Researcher: The target is ribosome-binding factor A from Buchnera aphidicola subsp. Baizongia pistaciae: MQKLNRSFKISNEIKKKISWIICYQLCDPRLFNILISVSSVNLSRDFSYAKIYVSILNNKNISFKEILTILQNSSKHIRYLLAKGIFLRIIPTLHFCHDSSYVNGTKITNLINNVLYNK

The starting binder is a nanobody: QVQLQESGGGLVQAGGSLRLSCTYSGQDFSRYDGGWFRQAPGKERETVATISSSGSDIQYADAVKGRFTISRDNAKDTVYLEMNSLKPEDTAVYYCASDDPYDDDWVIINWGQGTQVTVSS

Predicted structure:
């Protein structure tokens, strides 16, 4: 009935729970010292599927693509942990995506810095 | 593509009133659910009020019940938020939002840019 309010609340709750799971419960040693932020969650209309957009703030030791692969390979485990912490009729299947706004912003900043610094 | 534009924010003393407007452009607004959300500094964005496309289903956050009124004018493609008895804790950036009814596969929430409401004591 109130689709907007329900959709906003569910996506926000999934965002918080996934952030917590990645930070404190996943415990993957390949992600140690990696700052991963969940920037947004997109839900399918039936709530069976969720795209989880992430930004990586400190990835000096591991490529951005590898981090996404680790998260995606862990997606069933993350979904299991999500199901334990959230009360939904359907727990969505998870797909991890890169938040391209971070990458584009960093690229533009680097171009500006190169012009200013290397003159 | 749907564009949302908020207006009517400003500085007001506690106990005062403001009326926010959100104008939609692009497609037939009468199919859209509408809503007002707010975000105070250091806090997460939260629901203030939502209104169904027909106007028949309205929900308010507990903190604003009895003080705020959401309404819509589908002839003007506009959603309103009448804010009365304002308190300093109502200080926030207020965003209008809608769920895009034309995307059958995904929940697409369209957001305005926000309008600042500041309530001084």
């Amino acid at each position: 009935m109130q689709k907007l309010n329900r959709s906003f609340k569910i996506s926000n709750e999934i965002k918080k729970k996934i952030s917590w799971i990645i930070c404190y419960q996943l415990c993957d040693p390949r992600l140690f010292n990696i700052l991963i932020s969940v920037s947004s969650v997109n839900l399918s209309r039936d709530f069976s599927y969720a795209k989880i957009y992430v930004s990586i703030l400190n990835n000096k030791n591991i490529s951005f693509k590898e981090i996404l692969t680790i998260l995606q390979n862990s997606s069933k485990h993350i979904r299991y942990l999500l199901a334990k912490g959230i009360f939904l009729r359907i727990i969505p299947t998870l797909h991890f995506c890169h938040d391209s706004s971070y990458v584009n912003g960093t690229k533009i900043t680097n171009l500006i810095n190169n012009v200013l610094y290397n003159k | 593509q749907v564009q949302l534009q908020e207006s009517g924010g400003g500085l007001v003393q506690a106990g005062g009133s403001l009326r926010l407007s959100c104008t939609y452009s692009g497609q037939d607004f009468s199919r859209y659910d509408g809503g007002w959300f707010r975000q105070a500094p250091g806090k997460e964005r939260e629901t203030v009020a939502t209104i169904s496309s027909s106007g028949s289903d309205i929900q308010y956050a507990d903190a604003v019940k009895g003080r705020f009124t959401i309404s819509r004018d589908n002839a003007k493609d506009t959603v309103y938020l009448e804010m009365n008895s304002l308190k300093p804790e109502d200080t926030a950036v207020y965003y209008c939002a809608s769920d895009d009814p034309y995307d059958d596969d995904w929940v697409i929430i369209n957001w305005g840019q926000g309008t600042q409401v500041t309530v001084s004591s």

Numbering is sequential along each chain, with no antibody scheme. Where do the two meet?

Modeller: The structures and binding outcomes here are all in silico predictions from a model's assessment of the interface, not measurements. The target offers a helical patch including L4, N5, S7, F8 and K16, preceded by Q2, and a strand-and-loop patch of N42 through R45, Y49 and K51.

The binder's framework residues F37, R45 and W111 gather around target F8, while its E44 forms a salt bridge with target K16. Binder T47 and CDR2 meet target N5. CDR3 spans both patches, with several contacts converging on target R45.

Researcher: What does the first trial, D100G with I108Q in CDR3, do?

Modeller: It is predicted to leave binding about the same, so the starting sequence remains the working design. Binder D100 has a backbone hydrogen bond to target R45, whereas glycine makes no lasting contact, and position 108 goes from grazing target R45 to grazing N42. Binder D99, D103 and W106 also lose bonds to that arginine, but D33 gains hydrogen bonds to the backbone of target K3 and L4, which may compensate.

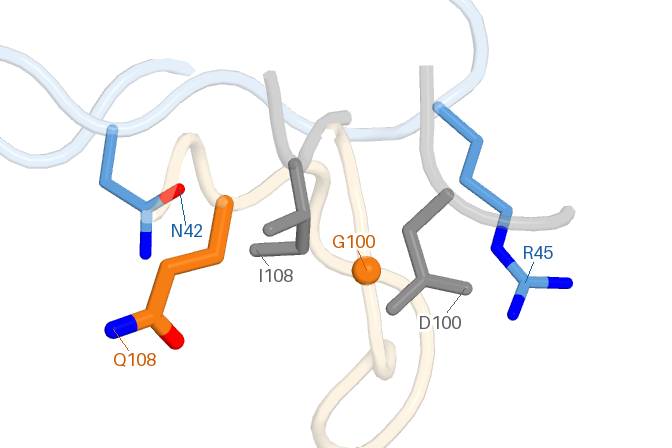
D100G and I108Q beside target N42 and R45, with old side chains gray, new ones orange and target residues blue. These views use one predicted model apiece and draw its polar contacts as dashes; the text follows the consensus of the predictions, so the two can differ.

Researcher: And D99E with D105G, in the same loop?

Modeller: That pair is predicted to improve binding, and both mutations enter the working design. Binder E99 keeps the salt bridge to target R45 and adds a hydrogen bond to target S7, plausibly through glutamate's longer reach. G105 retains the backbone-to-backbone bond with target R45, which needs no side chain. Binder D33 and Q59 also gain hydrogen bonds to target Q2, and T50 settles against target L4. Neither mutation can be credited alone.

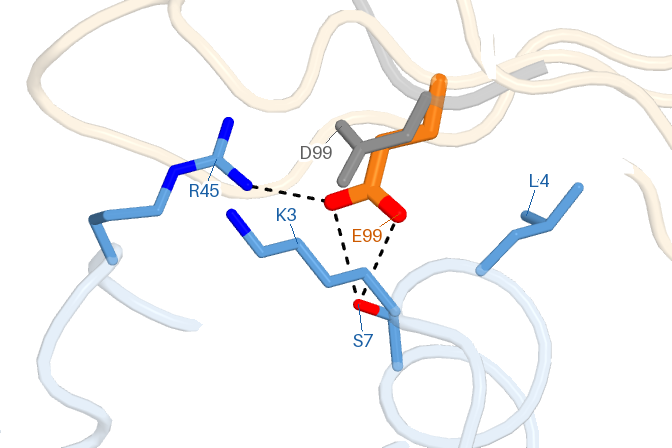
D99E with target K3, L4, S7 and R45.

Researcher: How about S52D in CDR2 with D103S in CDR3?

Modeller: They are predicted to be harmless, but bring no clear gain and are not kept. Binder position 52 only skims target Q2 either way. At 103, serine still hydrogen-bonds to target R45, as aspartate does through a backbone bond, suggesting the negative charge is dispensable there.

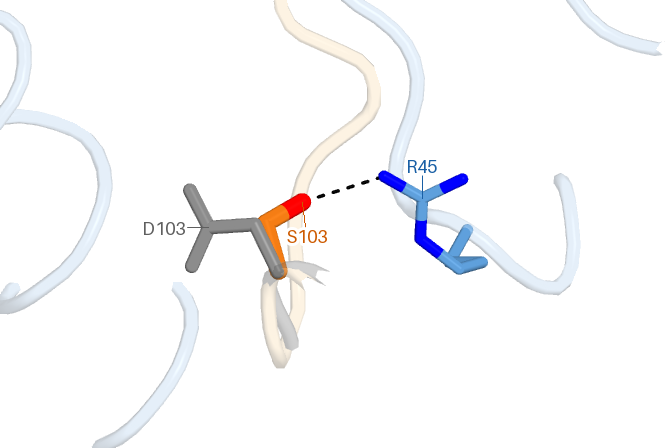
D103S near target R45, with the old binder laid onto the new pose.

Researcher: What about G34F in CDR1 with I109S in CDR3?

Modeller: This variant is expected to be a far weaker binder and is dropped. It has no reliable pose, so any explanation is inferred from the old contacts. Binder I109 rests against target L4, S7 and F8, a largely hydrophobic surface that serine would cover poorly. G34 lies just within reach of target L4, where a ring might not fit.

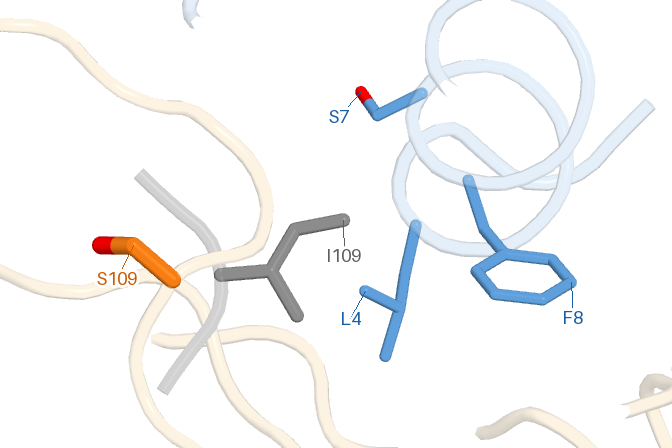
I109S laid onto the earlier design's pose, with target L4, S7 and F8.

Researcher: Suppose CDR3 takes V107P and I108T.

Modeller: That is computed to be strongly unfavorable, and the working design stands. Binder V107 pairs its backbone with target L43 and leans on target R45, while I108 has no persistent contact. Proline lacks an amide hydrogen and restricts the backbone, so it could break that pairing, though the variant's placement is uncertain.

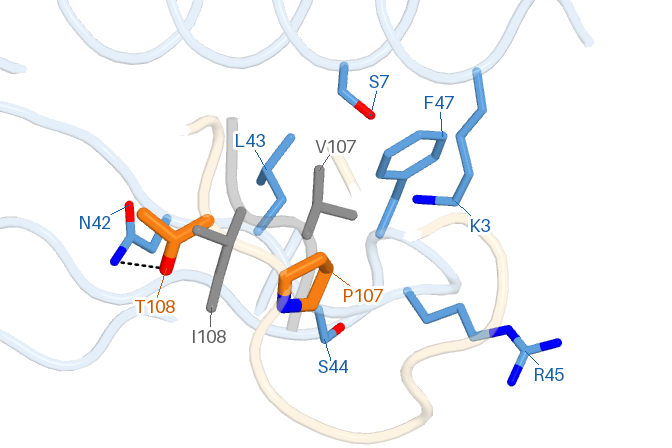
V107P and I108T among target K3, S7, N42, L43, S44, R45 and F47.

Researcher: What happens with W106P and V107D?

Modeller: They are predicted to impair binding severely, and neither is retained. Binder W106 lies across target N42, L43, S44, Y49 and K51. No dependable complex emerges, but proline would probably give up much of that coverage, while aspartate puts a charge where valine provides nonpolar packing.

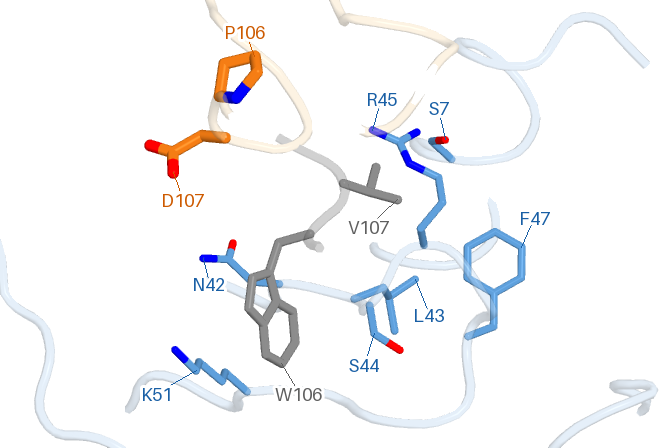
W106P and V107D overlaid on the earlier pose, with target S7, N42, L43, S44, R45, F47 and K51.

Researcher: In CDR2, how do D57Q and Q59H fare?

Modeller: The variant is much less likely to bind, by the model, and is set aside. Binder D57 only brushes target Q2, but Q59 hydrogen-bonds to target N5 and the Q2 backbone. A rigid histidine ring may be unable to reach both as a flexible amide does, although there is no trustworthy pose to check.

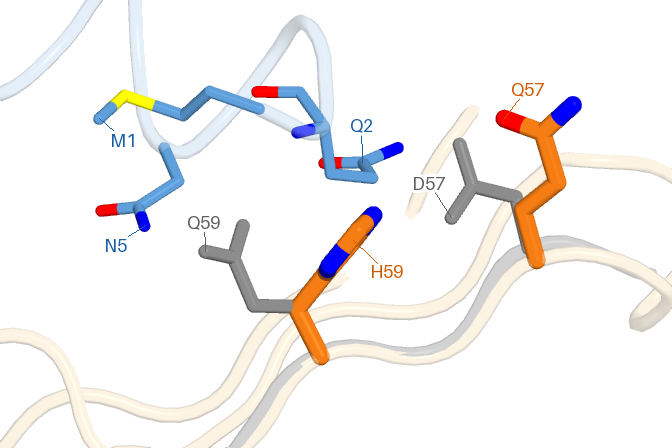
Q59H and D57Q on the earlier pose, beside target M1, Q2 and N5.

Researcher: And S52D paired with W106Y?

Modeller: Predicted binding is essentially unchanged, and the working design stays as it is. Binder D52 remains at the fringe of target Q2. Y106 covers the same target residues as tryptophan, though without the backbone hydrogen bond to target R45. A smaller aromatic ring appears sufficient for this surface.

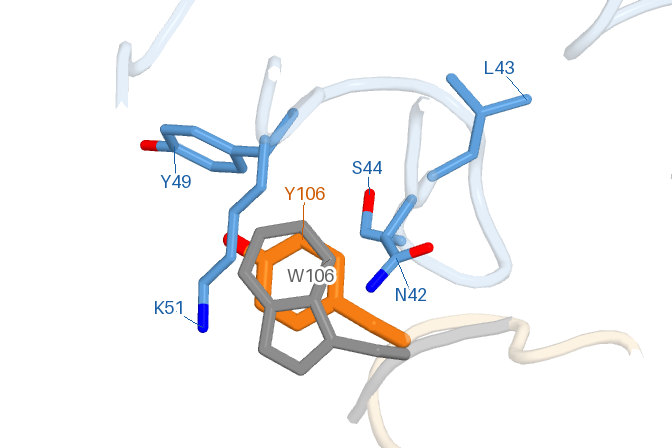
W106Y with target N42, L43, S44, Y49 and K51, the old binder laid onto the new pose.

Researcher: What comes of E99Y with D100E in CDR3?

Modeller: These mutations are predicted to be very harmful and are discarded. Tyrosine cannot reproduce binder E99's salt bridge to target R45 and may lose its bond to target S7. D100E keeps the charge but could shift a backbone bond to the same arginine. The new contacts are unresolved.

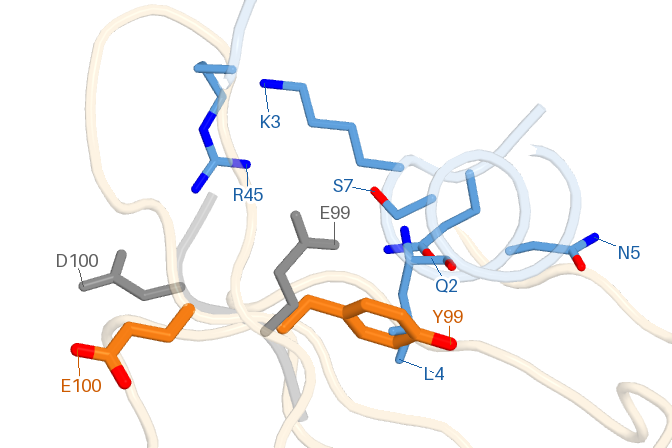
E99Y and D100E placed on the earlier pose, with target Q2, K3, L4, N5, S7 and R45.

Researcher: How does the trial of G35F in CDR1 and Q59V in CDR2 turn out?

Modeller: It is computed to be highly unfavorable and is not carried forward. Valine has no side-chain group to replace binder Q59's hydrogen bonds to target Q2 and N5. Phenylalanine adds bulk where G35 lightly meets target L4. Either could explain why the model finds no convincing arrangement.

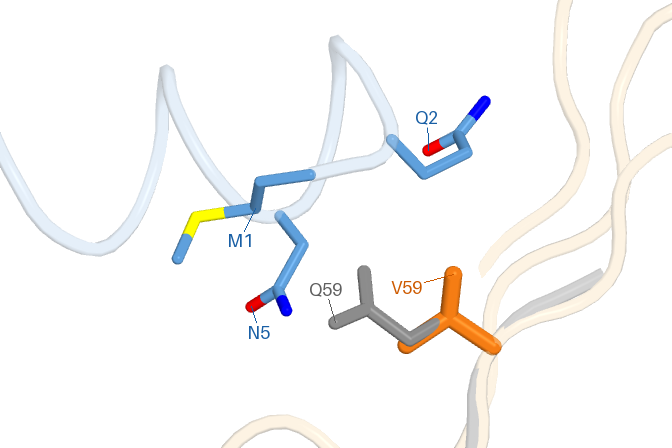
Q59V superimposed on the earlier pose, near target M1, Q2 and N5.

Researcher: What about D103E and I109R, both in CDR3?

Modeller: A much weaker binder is expected, so both are left out. Arginine would bring a charge against target L4 and F8, where isoleucine supplies hydrophobic contact. The longer glutamate might also disturb binder D103's backbone bond to target R45. Without a firm pose, both remain inferences.

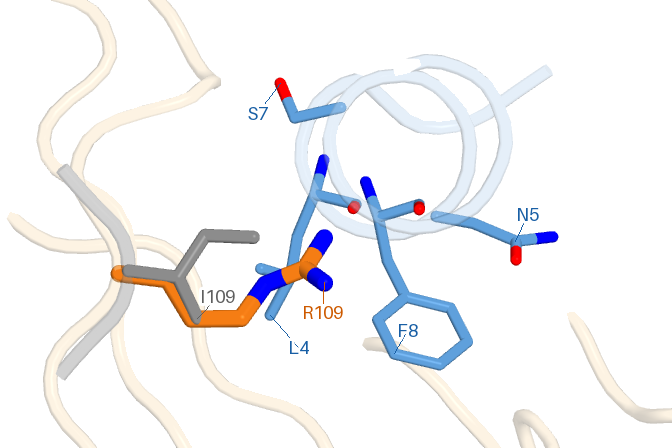
I109R on the earlier pose, with target L4, N5, S7 and F8.

Researcher: And P101F with D103T in that loop?

Modeller: The pair is predicted to impair binding greatly and is rejected. Binder P101 makes only glancing contact with target K3 and R45, and position 103, bonded to that arginine, tolerates serine. The old contacts explain little and the new ones are uncertain; a change in loop shape is one possibility.

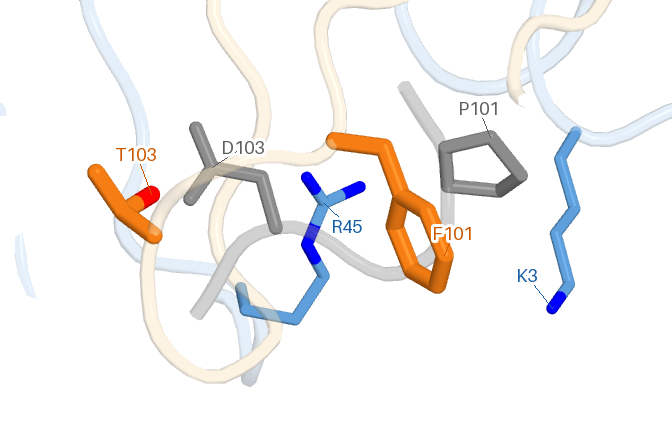
P101F and D103T beside target K3 and R45.

Researcher: What is the effect of D33S in CDR1 with T50L in CDR2?

Modeller: By the model, this variant is far less likely to bind, and it is not adopted. Binder D33 and T50 both hydrogen-bond to target Q2, and T50 also fits against target L4 and N5. Serine may be too short, while leucine is bulkier than threonine and lacks its hydroxyl. Neither can be placed reliably.

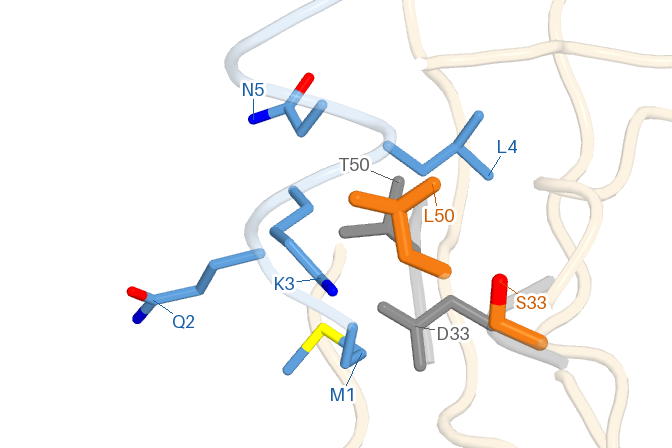
T50L and D33S with target M1, Q2, K3, L4 and N5.

Researcher: What if W106Y is combined with V107D?

Modeller: That is predicted to be very harmful, leaving the working design unchanged. There is no credible pose, but since Y106 is tolerated alongside S52D, suspicion falls on V107D. Aspartate might seem a natural partner for target R45, yet binder V107 packs against it while bonding to the backbone of target L43. Burying a carboxylate there may cost more than the attraction repays.

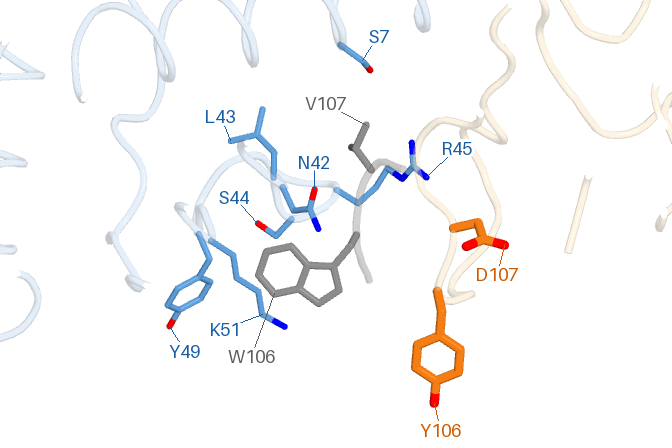
W106Y and V107D laid onto the earlier pose, with target S7, N42, L43, S44, R45, Y49 and K51.

Researcher: How about G35N in CDR1 and D57Y in CDR2?

Modeller: They are computed to be strongly unfavorable and are dropped. Binder G35 and D57 scarcely reach target L4 and Q2, respectively, so lost contacts do not explain the absence of a settled pose. Both trials replacing G35 fare badly, hinting at little room there, but each includes another mutation.

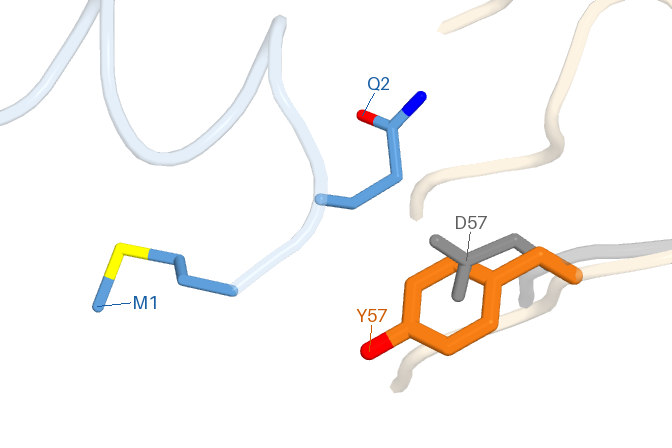
D57Y overlaid on the earlier pose, near target M1 and Q2.

Researcher: Back in CDR3, what do P101T and W106N do?

Modeller: They are expected to give a far weaker binder and are not kept. Small, polar asparagine is probably a poor substitute for tryptophan against target L43 and Y49. Replacing binder P101, marginal to the interface, could also loosen the loop. The modelled complex is too uncertain to say more.

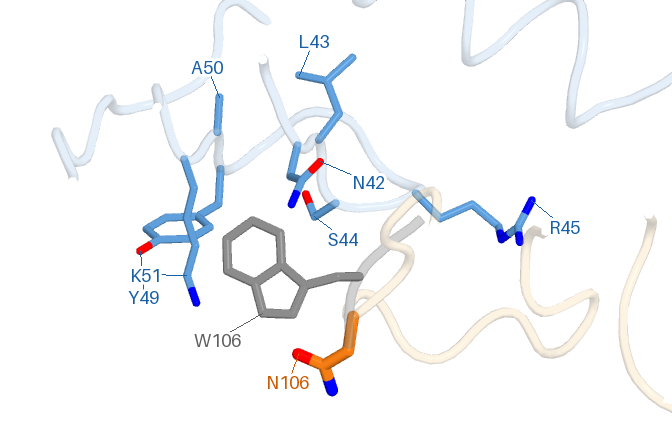
W106N with target N42, L43, S44, R45, Y49, A50 and K51.

Researcher: And S56T in CDR2 with W106P?

Modeller: This trial is predicted to impair binding sharply, so the working design holds. Binder S56 has no regular target contact, making the loss of W106's broad packing on the target strands the likelier cause. Proline may also bend the neighboring backbone, though no clear pose confirms it.

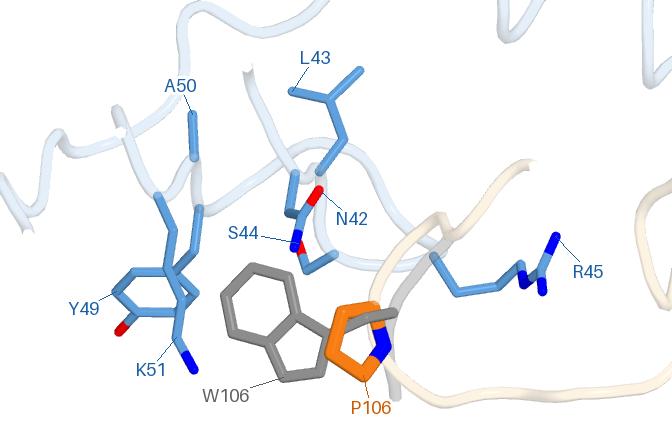
W106P on the earlier pose, with target N42, L43, S44, R45, Y49, A50 and K51.

Researcher: What about I51L with S52D in CDR2?

Modeller: The pair is predicted to be helpful, and both join the working design. Binder I51 merely grazes target Q2, whereas L51 makes a backbone hydrogen bond to it, perhaps through a small shift of the loop. Position 52 stays peripheral. The earlier trials containing S52D are neutral, which points toward I51L or the combination without separating them.

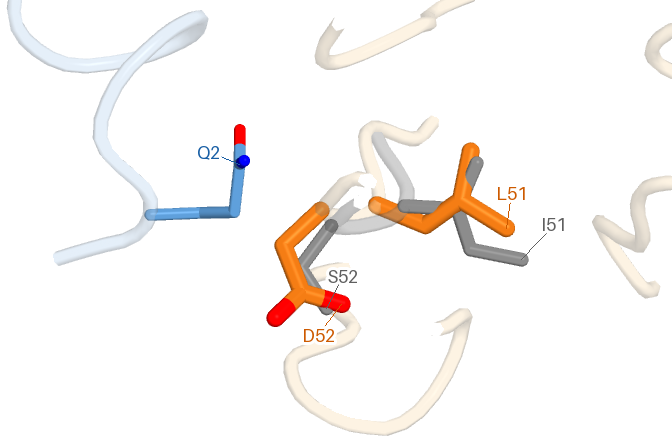
I51L and S52D beside target Q2.

Researcher: And D103S with W106L in CDR3?

Modeller: This variant is expected to be a stronger binder, and both mutations are carried forward. Binder S103 hydrogen-bonds to target R45 in place of aspartate's backbone bond. L106 keeps the packing against target N42, L43, Y49 and K51, but gives up S44 and the backbone bond to R45. Elsewhere, binder E99 gains contact with target L4, while V107 loses its packing against target L43. Hydrophobic bulk at 106 apparently suffices without a ring, though these contacts do not clearly explain the gain.

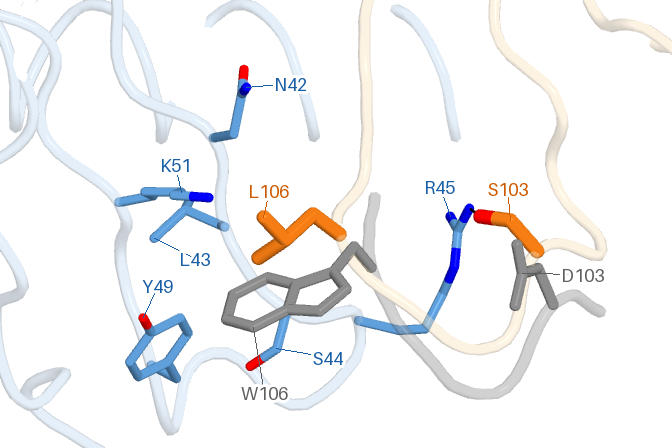
W106L and D103S with target N42, L43, S44, R45, Y49 and K51.

Researcher: Which design is best overall?

Modeller: The working design now carries I51L, S52D, D99E, D103S, D105G and W106L. It is predicted to bind far better than the start, with a confidently modelled interface.

Its sequence is: QVQLQESGGGLVQAGGSLRLSCTYSGQDFSRYDGGWFRQAPGKERETVATLDSSGSDIQYADAVKGRFTISRDNAKDTVYLEMNSLKPEDTAVYYCASEDPYSDGLVIINWGQGTQVTVSS

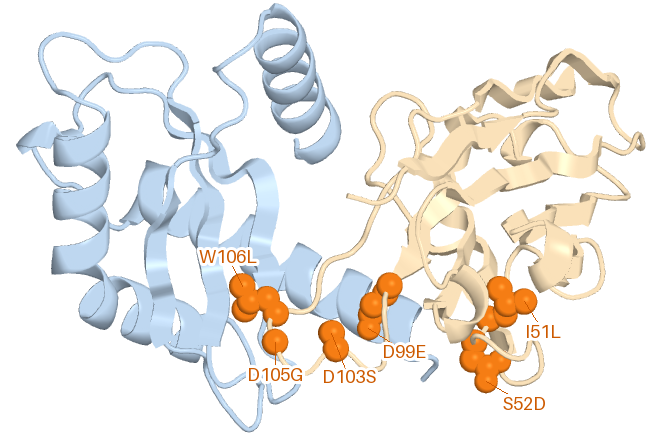
The whole final complex, with the target pale blue, the binder pale orange and side chains that differ from the start as orange spheres.

Researcher: What does this target want from a binder?

Modeller: The predictions favor hydrophobic cover for target L4 and F8, supplied by binder F37, I109 and W111, with E44 pairing with target K16 further along the helix. Target Q2 and N5 suit hydrogen-bonding partners: binder D33, T47, T50 and Q59, plus the backbone bond from L51.

Around target R45, the favored arrangement is a glutamate at binder 99, which also reaches target S7, supported by hydrogen bonds from positions 100 and 103. The target strands suit leucine, tyrosine or tryptophan at binder 106, next to a valine at 107 whose backbone pairs with target L43.

Because the mutations come in pairs, individual warnings are tentative. The predictions argue against proline at binder 106 or 107, asparagine at 106, aspartate at 107, and polar or charged residues at 109. They also disfavor enlarging binder G34 or G35, replacing P101, removing the charge at 99, or disturbing the hydrogen bonds to target Q2 and N5.